The target was a bacterial MaoC family dehydratase.

Target sequence: MADKSDIGRVGKPVKMRVEEGKIREFAKAIKDPNPLYVDEAAAKAERGGIMPPPTFLMTLAHWDDGEGQPHVKLDTRRILHGEQEFEFFKPIYAGDILTAVTKVTNVFEKSGGRGGTMTFVVMDTDFTNQKSEKVATARFTVIETGQAVAS

Starting nanobody, numbered sequentially along the chain: QVQLVESGGGLAQAGGSLRLSCAASGRTSILLTMAWFRQPPGKEREFVAAGSVKYRVRYYADSVKGRFTISRDNAKNTVYLQMNSLKPEDTAVYYCAAGRRPGWPYESYFDYWGQGTQVTVSS

The two are predicted to dock like this:
């Protein structure tokens, strides 16, 4: 079970390339027909280049070989996923190479009704571009319940 | 068809805090993004902060990250800008904006604008 001693655990850095083809595929999958995801000339004129949709950073998991998540002792039969949040500080463009580092930033408990005591593990992923600039942070929360969840 | 009304501006001392509010009315169901822009004296209007309607995605100008927080009250159709650790450089007219485009919040994404509220930060 996770506890406060897990705070500060860091996963292995994951490199992610922001590729135009992946942006196009992602935009189609979320049904966002904005031509600025595919029209390089228009995107360059309006905003300096092709940029991914805001939630594109969720595709980080496709670049993770399994070592990108901090090691935290969790029972997978008792796991729920909480909210995911994104903060952007600089534009991200097609062609960027992002280095993502995930760290456990908080662990706390709440009393749950049917779930018993619930343990919340908050993880922040910082994205840094090829110029060593922090461009975004993603936060997600994993919840371990006091009883097994349905599989 | 959408109206935006800012409030909460005023005078603050350096290091202080202010909270701006922007109430949206009218046909608000078409909005995807709400934002704050500011125009410092003698300068062009610049982006400050924005959030999606769901507020799971937020954007901040580099100059305000860690100091300003955007949030939304969905029941009141109101967006807030909590401004902490204010600096004299934050002195500007602050504008609320709303639009239908996601992504980095360029000014061209916003179809609706408020009249602005003055924020003055003294040293």
């Amino acid at each position: 079970m996770a506890d406060k001693s897990d705070i500060g655990r860091v996963g292995k850095p994951v490199k992610m390339r922001v590729e135009e083809g992946k942006i196009r595929e992602f935009a189609k999958a979320i049904k966002d027909p904005n031509p600025l995801y595919v029209d390089e000339a228009a995107a360059k004129a309006e905003r300096g280049g092709i940029m991914p949709p805001p939630t594109f950073l969720m595709t980080l998991a496709h670049w993770d070989d399994g070592e990108g998540q901090p090691h935290v002792k969790l029972d997978t039969r008792r796991i729920l996923h909480g909210e995911q949040e994104f903060e952007f500080f600089k534009p991200i463009y097609a062609g960027d190479i992002l280095t993502a580092v995930t760290k456990v930033t908080n662990v706390f408990e709440k009393s749950g009704g049917r779930g018993g005591t619930m343990t919340f593990v908050v993880m922040d992923t910082d994205f840094t571009n090829q110029k060593s600039e922090k461009v975004a942070t993603a936060r997600f929360t994993v919840i371990e319940t006091g009883q097994a969840v349905a599989s | 068809q959408v109206q935006l009304v800012e409030s909460g501006g005023g005078l603050a001392q350096a290091g202080g805090s202010l909270r701006l509010s922007c109430a949206a009315s009218g046909r608000t169901s078409i909005l995807l993004t709400m934002a704050w822009f500011r125009q410092p004296p003698g300068k062009e209007r610049e982006f400050v902060a924005a959030g999606s309607v769901k507020y799971r995605v937020r954007y901040y100008a580099d100059s305000v990250k860690g100091r300003f927080t955007i949030s939304r009250d969905n029941a009141k159709n109101t967006v807030y800008l909590q401004m902490n650790s204010l600096k004299p450089e934050d002195t500007a007219v602050y504008y609320c904006a709303a639009g239908r485009r996601p992504g980095w919040p360029y000014e061209s994404y916003f179809d609706y604008w408020g009249q602005g509220t003055q924020v003055t930060v003294s040293s």

All structures and effects on binding were computed from models of the complex, not measured.

## Candidate 1: position 109

The replacement Tyr109→Asp changed a residue in the binder's CDR3 that had hydrogen-bonded to target Arg47. The candidate was predicted to bind far better than the starting design and became the parent. Asp109 formed a salt bridge with Arg47, and this charge pairing probably explained the gain. It came even though binder Arg101 now lay near Arg47, binder Trp104 lost contact with target Met51, and binder Tyr106 lost its hydrogen bond to the Arg47 backbone.

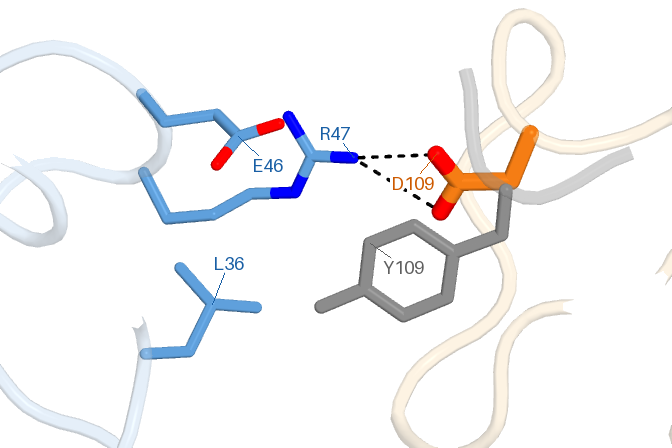
Tyr109→Asp, with the old side chain in gray, the new one in orange, and target Leu36, Glu46 and Arg47 in blue. Each close-up shows one of several predicted models, with close polar atoms joined by dashes; the description keeps to bonds found in a majority of the models.

## Candidate 2: positions 104 and 106

Trp104→Pro and Tyr106→His were combined in CDR3. The tryptophan had lain against target Phe88, Phe89, Lys90 and Pro91, while the tyrosine had contacted target Arg47 and hydrogen-bonded to Tyr93. Predicted binding was far worse, and the parent was kept. Pro104 reached only target Met51, and His106 only Arg47. Losing the broad indole surface was a likely cause, although the replacements were not separated.

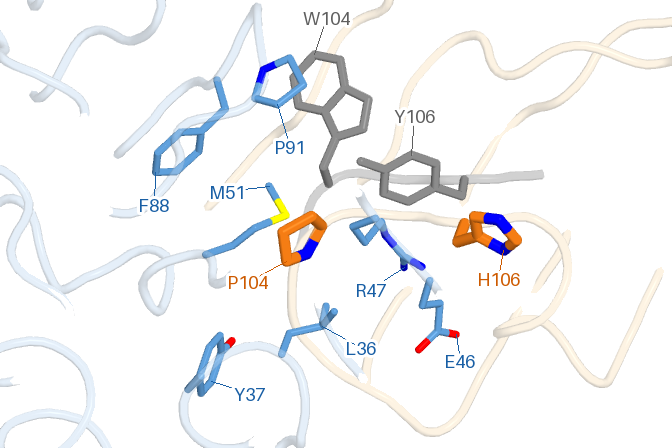
Trp104→Pro and Tyr106→His, with target Arg47, Met51, Phe88 and Pro91.

## Candidate 3: positions 55 and 56

In CDR2, Tyr55→Ile accompanied Arg56→Lys. Tyr55 had grazed target Thr55, and Arg56 had formed salt bridges with target Glu83 and Glu85 and a backbone hydrogen bond with Phe86. The pair was predicted to be harmless but was not carried forward. Ile55 stayed peripheral, and Lys56 lost only the Glu85 bridge, suggesting that either basic residue suited this acidic patch.

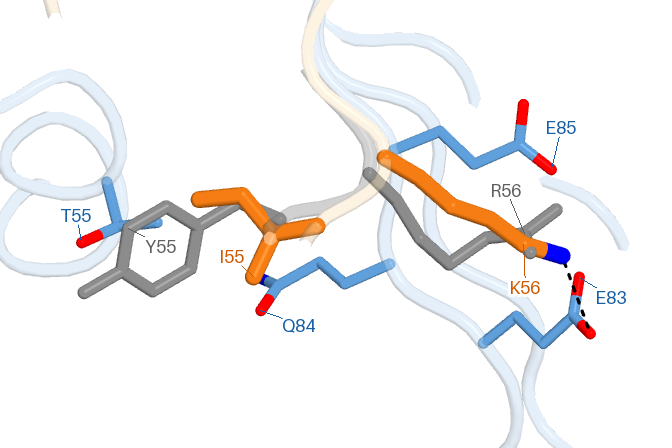
Tyr55→Ile and Arg56→Lys, with target Thr55, Glu83 and Glu85.

## Candidate 4: positions 58 and 59

Arg58→Thr and Tyr59→Ile also lay in CDR2. Arg58 had made a salt bridge with target Glu85 and backbone hydrogen bonds with Phe86 and Phe88, and Tyr59 had rested against Phe88. The candidate was predicted to bind far worse and was dropped. It could not be placed reliably on the target, so its contacts were unknown. The shorter side chains may have given less support to the pairing with the target strand.

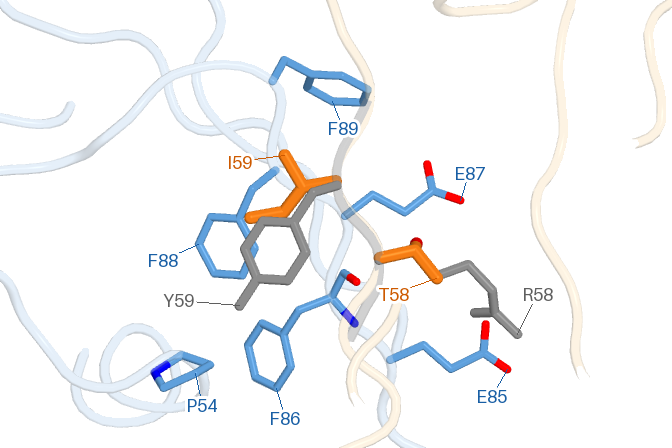
Arg58→Thr and Tyr59→Ile superimposed on the parent's pose, with target Glu85, Phe86, Glu87 and Phe88.

## Candidate 5: position 103

Gly103→Glu added an acidic side chain where CDR3 had only brushed target Pro54. The replacement was predicted to be harmful, and the parent stood. Glu103 hydrogen-bonded to target Asn34 and contacted Leu36. These added contacts did not explain the decline, though the carboxylate may have given up water without gaining a compensating charge partner.

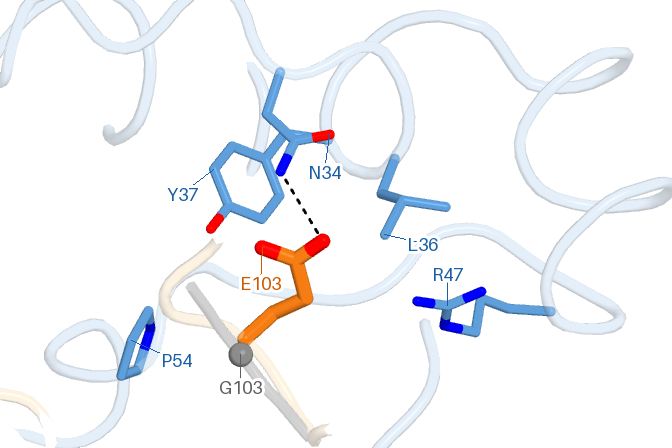
Gly103→Glu, with target Asn34, Leu36, Tyr37, Arg47 and Pro54.

## Candidate 6: position 108

Ser108→Gly removed a CDR3 side chain in marginal contact with target Arg47. Predicted binding was essentially unchanged, and the serine was retained. Gly108 had no consistent target contact, so the serine probably contributed little to the interface.

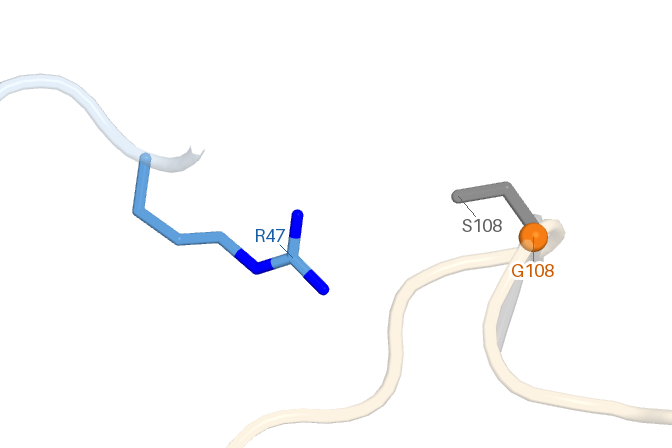
Ser108→Gly, with target Arg47.

## Candidate 7: positions 102 and 106

Pro102→Val and Tyr106→Phe were made together in CDR3. The proline had skimmed target Asn34 and Tyr37, and the tyrosine had leaned on target Arg47 while hydrogen-bonding to Tyr93. This candidate was predicted to bind better and became the parent. Val102 met target Pro54, and Phe106 lay against Arg47 and Met51 without the Tyr93 bond. Binder Trp104 regained Met51, and binder Arg58 gained a salt bridge with target Glu87. Added nonpolar packing was a plausible reason, but neither replacement could be credited alone.

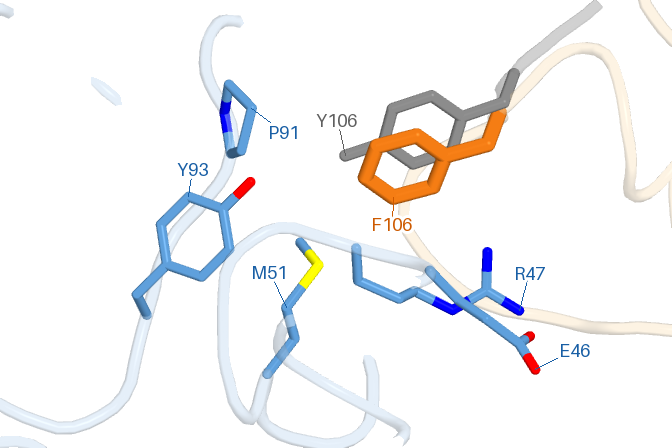
Tyr106→Phe, with target Arg47, Met51 and Tyr93.

## Candidate 8: position 58

Arg58→Glu reversed the charge of a CDR2 residue that had formed salt bridges with target Glu85 and Glu87 and backbone bonds with Phe86 and Phe88. It was predicted to be very harmful and was discarded. The backbone bonds survived, but Glu58 sat close to target Glu87, pointing to repulsion from the acidic strand.

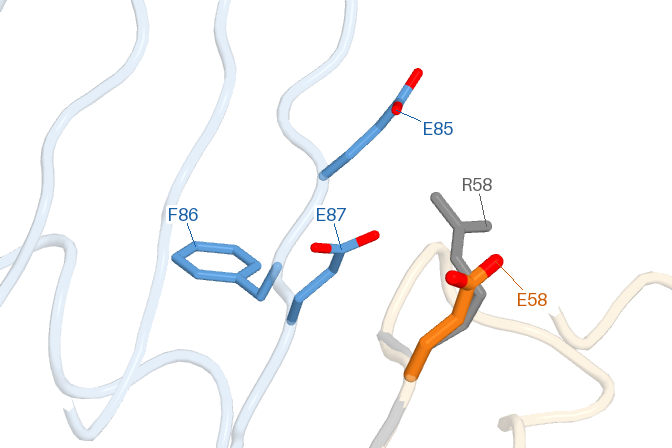
Arg58→Glu, with target Glu85, Phe86 and Glu87.

## Candidate 9: positions 101 and 103

Arg101→Asn was paired with Gly103→Ser in CDR3. Arg101 had formed a salt bridge with target Glu46 while lying near Arg47, and Gly103 had grazed target Pro54. The candidate was predicted to bind about as well as the parent, which was kept. Asn101 made no lasting contact, whereas Ser103 touched target Met51 and hydrogen-bonded to the Pro52 backbone. Binder Val102 lost Pro54, and binder Arg100 approached the like charge of Arg47, so gains and losses may have cancelled.

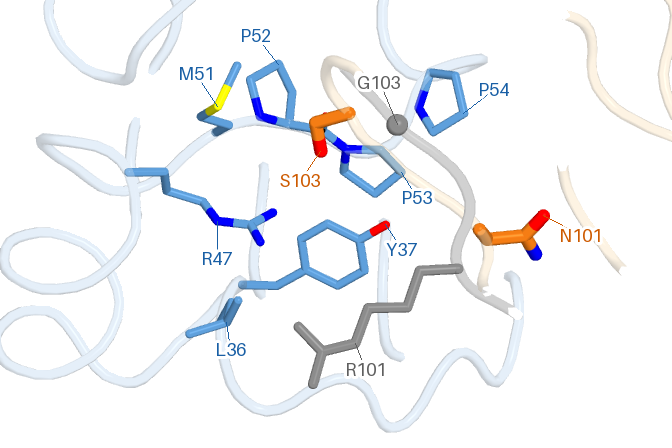
Arg101→Asn and Gly103→Ser, with target Arg47, Met51, Pro52 and Pro54.

## Candidate 10: positions 59 and 106

Tyr59→Trp enlarged the CDR2 ring touching target Phe88, and Phe106→Tyr returned a hydroxyl to the CDR3 ring touching target Arg47 and Met51. Together they were predicted to be neutral, and neither was adopted. Trp59 reached both Pro54 and Phe88 on the target. Tyr106 recovered the bond to target Tyr93, but it and binder Trp104 lost Met51. Both positions appeared to accept a related aromatic residue.

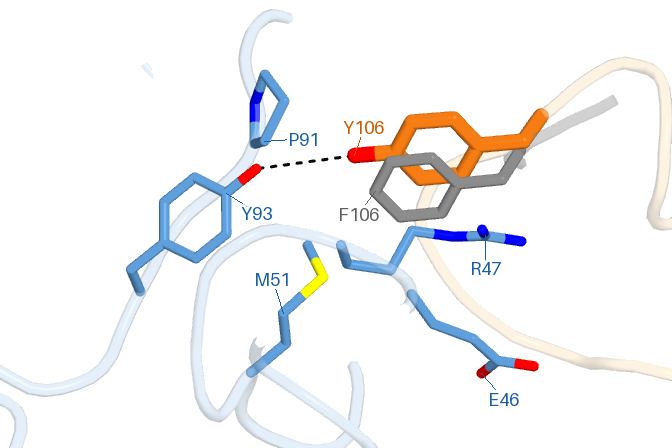
Phe106→Tyr, with target Arg47, Met51 and Tyr93.

## Candidate 11: position 101

Arg101→Lys preserved a CDR3 charge that had paired with target Glu46 and sat near Arg47. The replacement was predicted to be harmless, and the parent remained. Lys101 stayed near Arg47 without the Glu46 bridge, and binder Arg58 lost its bridges to target Glu85 and Glu87. None of these salt bridges therefore seemed essential.

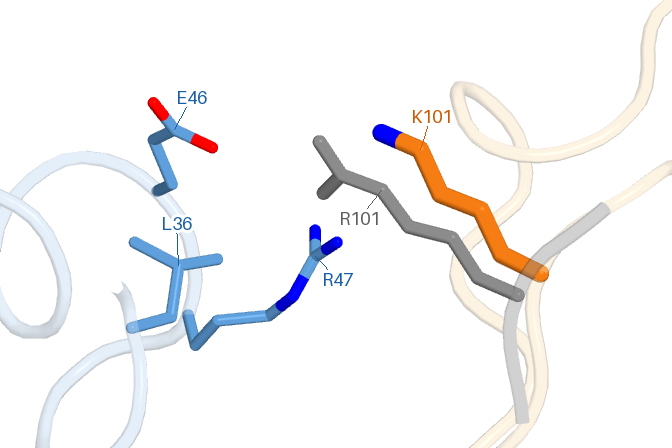
Arg101→Lys, with target Leu36, Glu46 and Arg47.

## Candidate 12: positions 57 and 103

Val57→Ile in CDR2 was combined with Gly103→Glu in CDR3. The valine had nestled against target Pro54, Phe86 and Phe88, and the glycine had only brushed Pro54. Predicted binding was better, making this the new parent. Ile57 kept the same partners with a larger side chain. Glu103 hydrogen-bonded to target Tyr37, contacted Tyr37 and Met51, and formed a salt bridge with Arg47. Binder Arg101 no longer lay near Arg47, and binder Val102 lost Pro54.

Unlike in candidate 5, the glutamate had a charge partner, which may explain the different outcome. Fuller packing by Ile57 could also have contributed.

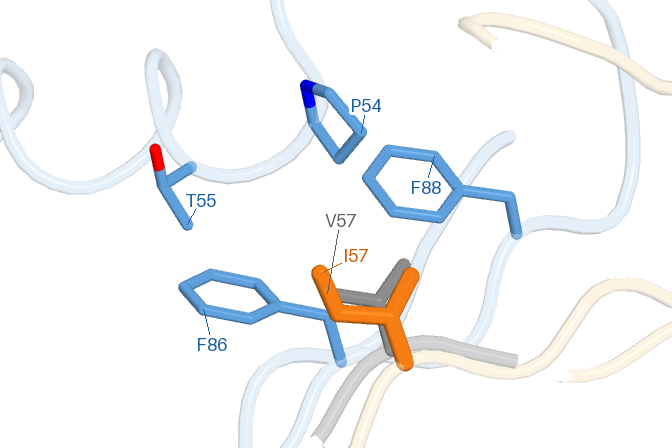
Val57→Ile, with target Pro54, Phe86 and Phe88.

## Candidate 13: position 58

Arg58→Lys altered a CDR2 residue that, in this parent, held target Phe86 and Phe88 through backbone hydrogen bonds alone. No real change in binding was predicted, and the arginine stayed. Lys58 kept those bonds, while binder Arg100 came near target Arg47. Either positive side chain seemed compatible with the acidic strand.

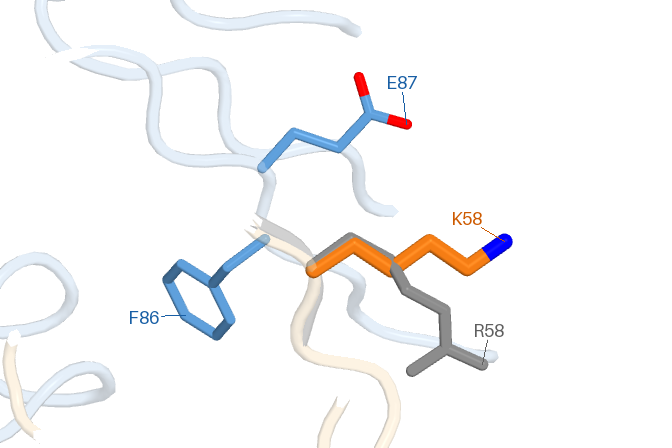
Arg58→Lys, with target Phe86 and Glu87.

## Candidate 14: positions 59 and 103

Tyr59→Leu replaced the CDR2 ring lying against target Phe88, and Glu103→Leu replaced the CDR3 acid engaging target Tyr37, Arg47 and Met51. The pair was predicted to be very harmful and was not kept. No dependable arrangement of the complex emerged. Leucine offered neither an aromatic face nor a charge, and either loss could have mattered.

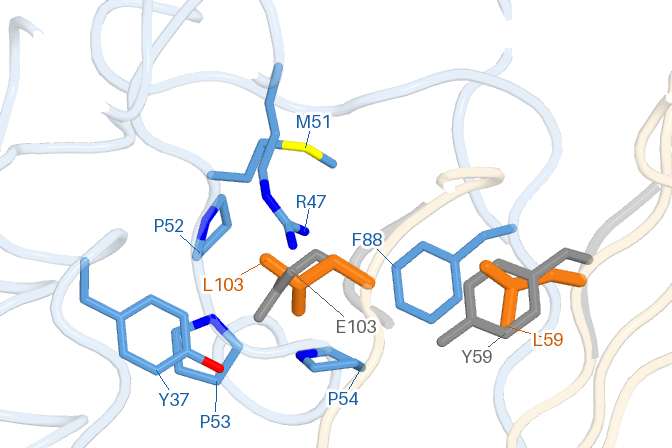
Tyr59→Leu and Glu103→Leu, with target Tyr37, Arg47, Met51 and Phe88.

## Candidate 15: positions 103 and 106

Glu103→Arg and Phe106→Ser changed CDR3 residues that had both contacted target Arg47 and Met51, with the glutamate also bonding to Tyr37. The candidate was predicted to bind far worse and was set aside. Arg103 touched target Leu36 and paired with Glu46 but lay against the like-charged Arg47, which Ser106 scarcely reached. Binder Trp104 gained a backbone hydrogen bond to Arg47, and binder Asp109 came near Glu46. Charge repulsion and lost ring packing probably outweighed the new bonds.

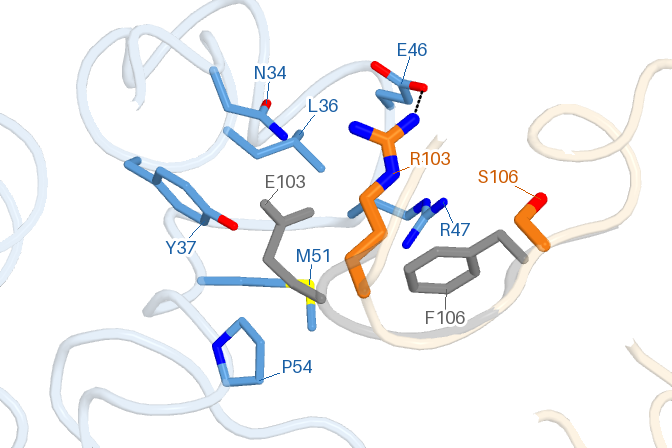
Glu103→Arg and Phe106→Ser, with target Leu36, Glu46, Arg47 and Met51.

## Candidate 16: positions 59 and 103

Tyr59→Pro changed the CDR2 residue resting on target Phe88, and Glu103→Tyr changed the CDR3 partner of target Tyr37, Arg47 and Met51. Far worse binding was predicted, so the parent was retained. The binder's placement was too uncertain to assign contacts. Proline may have distorted the backbone that paired with the target strand, and tyrosine could not supply a salt bridge.

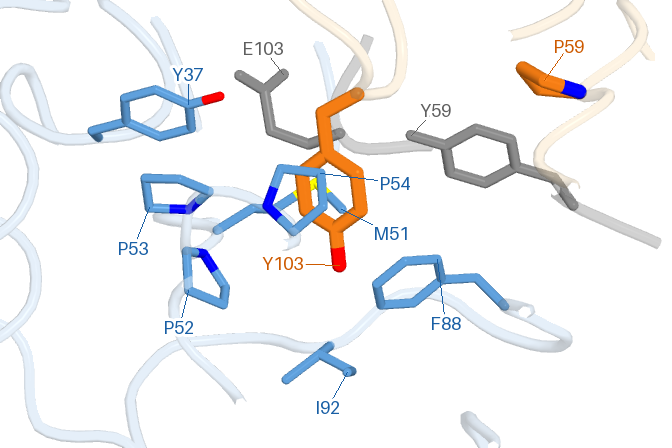
Tyr59→Pro and Glu103→Tyr, with target Tyr37, Met51, Pro54 and Phe88.

## Candidate 17: positions 103 and 106

Glu103→Gly and Phe106→Tyr restored two starting residues in CDR3. Both outgoing side chains had touched target Arg47 and Met51, and the glutamate had also bonded to Tyr37. The candidate was predicted to bind worse and was not adopted. Gly103 merely grazed target Pro54, while Tyr106 kept its packing and added a bond to target Tyr93. Binder Val102 regained Pro54, and binder Arg101 again lay near Arg47. Because Tyr106 had been tolerated in candidate 10, losing the glutamate was the likelier cause.

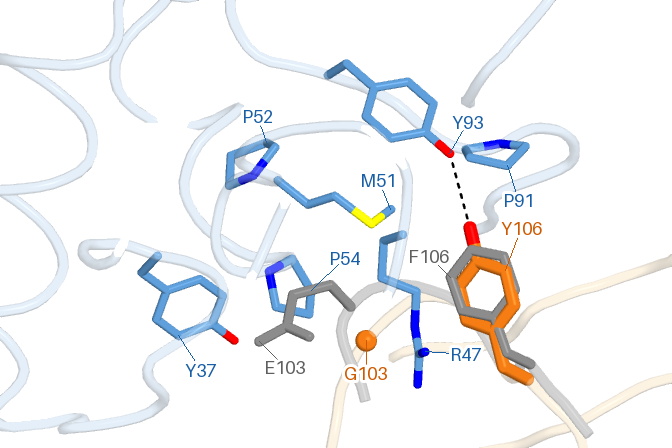
Glu103→Gly and Phe106→Tyr, with target Tyr37, Arg47, Met51 and Tyr93.

## Candidate 18: positions 56 and 58

Arg56→Lys and Arg58→Gly were combined in CDR2. Arg56 had formed salt bridges with target Glu83 and Glu85, both arginines had bonded to the target backbone at Phe86, and Arg58 had also done so at Phe88. The pair was predicted to be very harmful and was rejected. The backbone bonds persisted, but Lys56 lost the Glu85 bridge, and binder Glu103 traded target Arg47 and Met51 for a hydrogen bond to Asn34. Since Lys56 had been tolerated in candidate 3, glycine was the more probable cause, perhaps by loosening the paired strand.

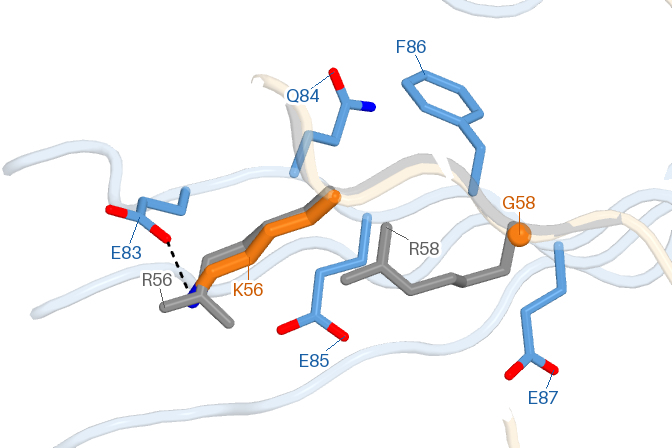
Arg56→Lys and Arg58→Gly, with target Glu83, Glu85, Phe86 and Glu87.

## Final design and target preferences

Candidate 12 was the best design overall and was predicted to bind far better than the start, with a confidently modelled interface. It carried Val57→Ile, Pro102→Val, Gly103→Glu, Tyr106→Phe and Tyr109→Asp.

Final sequence: QVQLVESGGGLAQAGGSLRLSCAASGRTSILLTMAWFRQPPGKEREFVAAGSVKYRIRYYADSVKGRFTISRDNAKNTVYLQMNSLKPEDTAVYYCAAGRRVEWPFESDFDYWGQGTQVTVSS

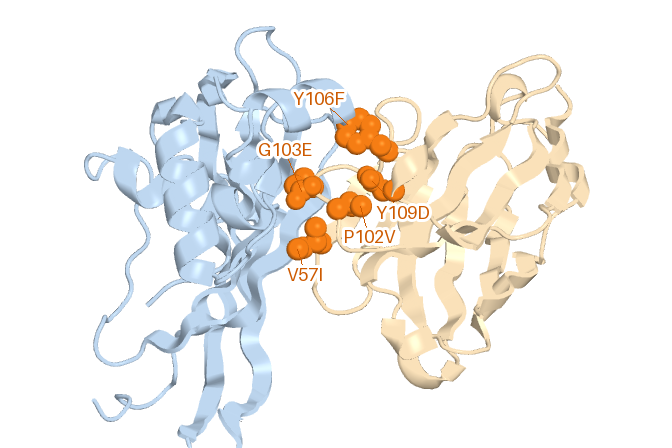
The final complex, with the target in pale blue, the binder in pale orange and the side chains that differ from the start as orange spheres.

The predictions favored backbone pairing of binder positions 56, 58 and 60 with the target strand at Phe86 and Phe88. Along this acidic strand, arginine or lysine suited binder positions 56 and 58. A branched hydrophobic residue suited 57, and tyrosine or tryptophan suited 59. Framework Tyr60 and Lys65 contacted target Phe89 but were never varied.

In CDR3, the predictions favored tryptophan at 104 against target Phe88 to Pro91, and phenylalanine or tyrosine at 106. They also favored negative charge around target Arg47, most clearly from Asp109, and from Glu103 when it reached that arginine. Binder positions 55, 101 and 108 tolerated the replacements tried.

The clearest feature to avoid in the binder was an acid at 58. Glycine or threonine at 58, nonaromatic residues at 59, arginine, leucine or tyrosine at 103, proline at 104, and histidine or serine at 106 also accompanied large predicted losses, although each was tested only alongside another replacement.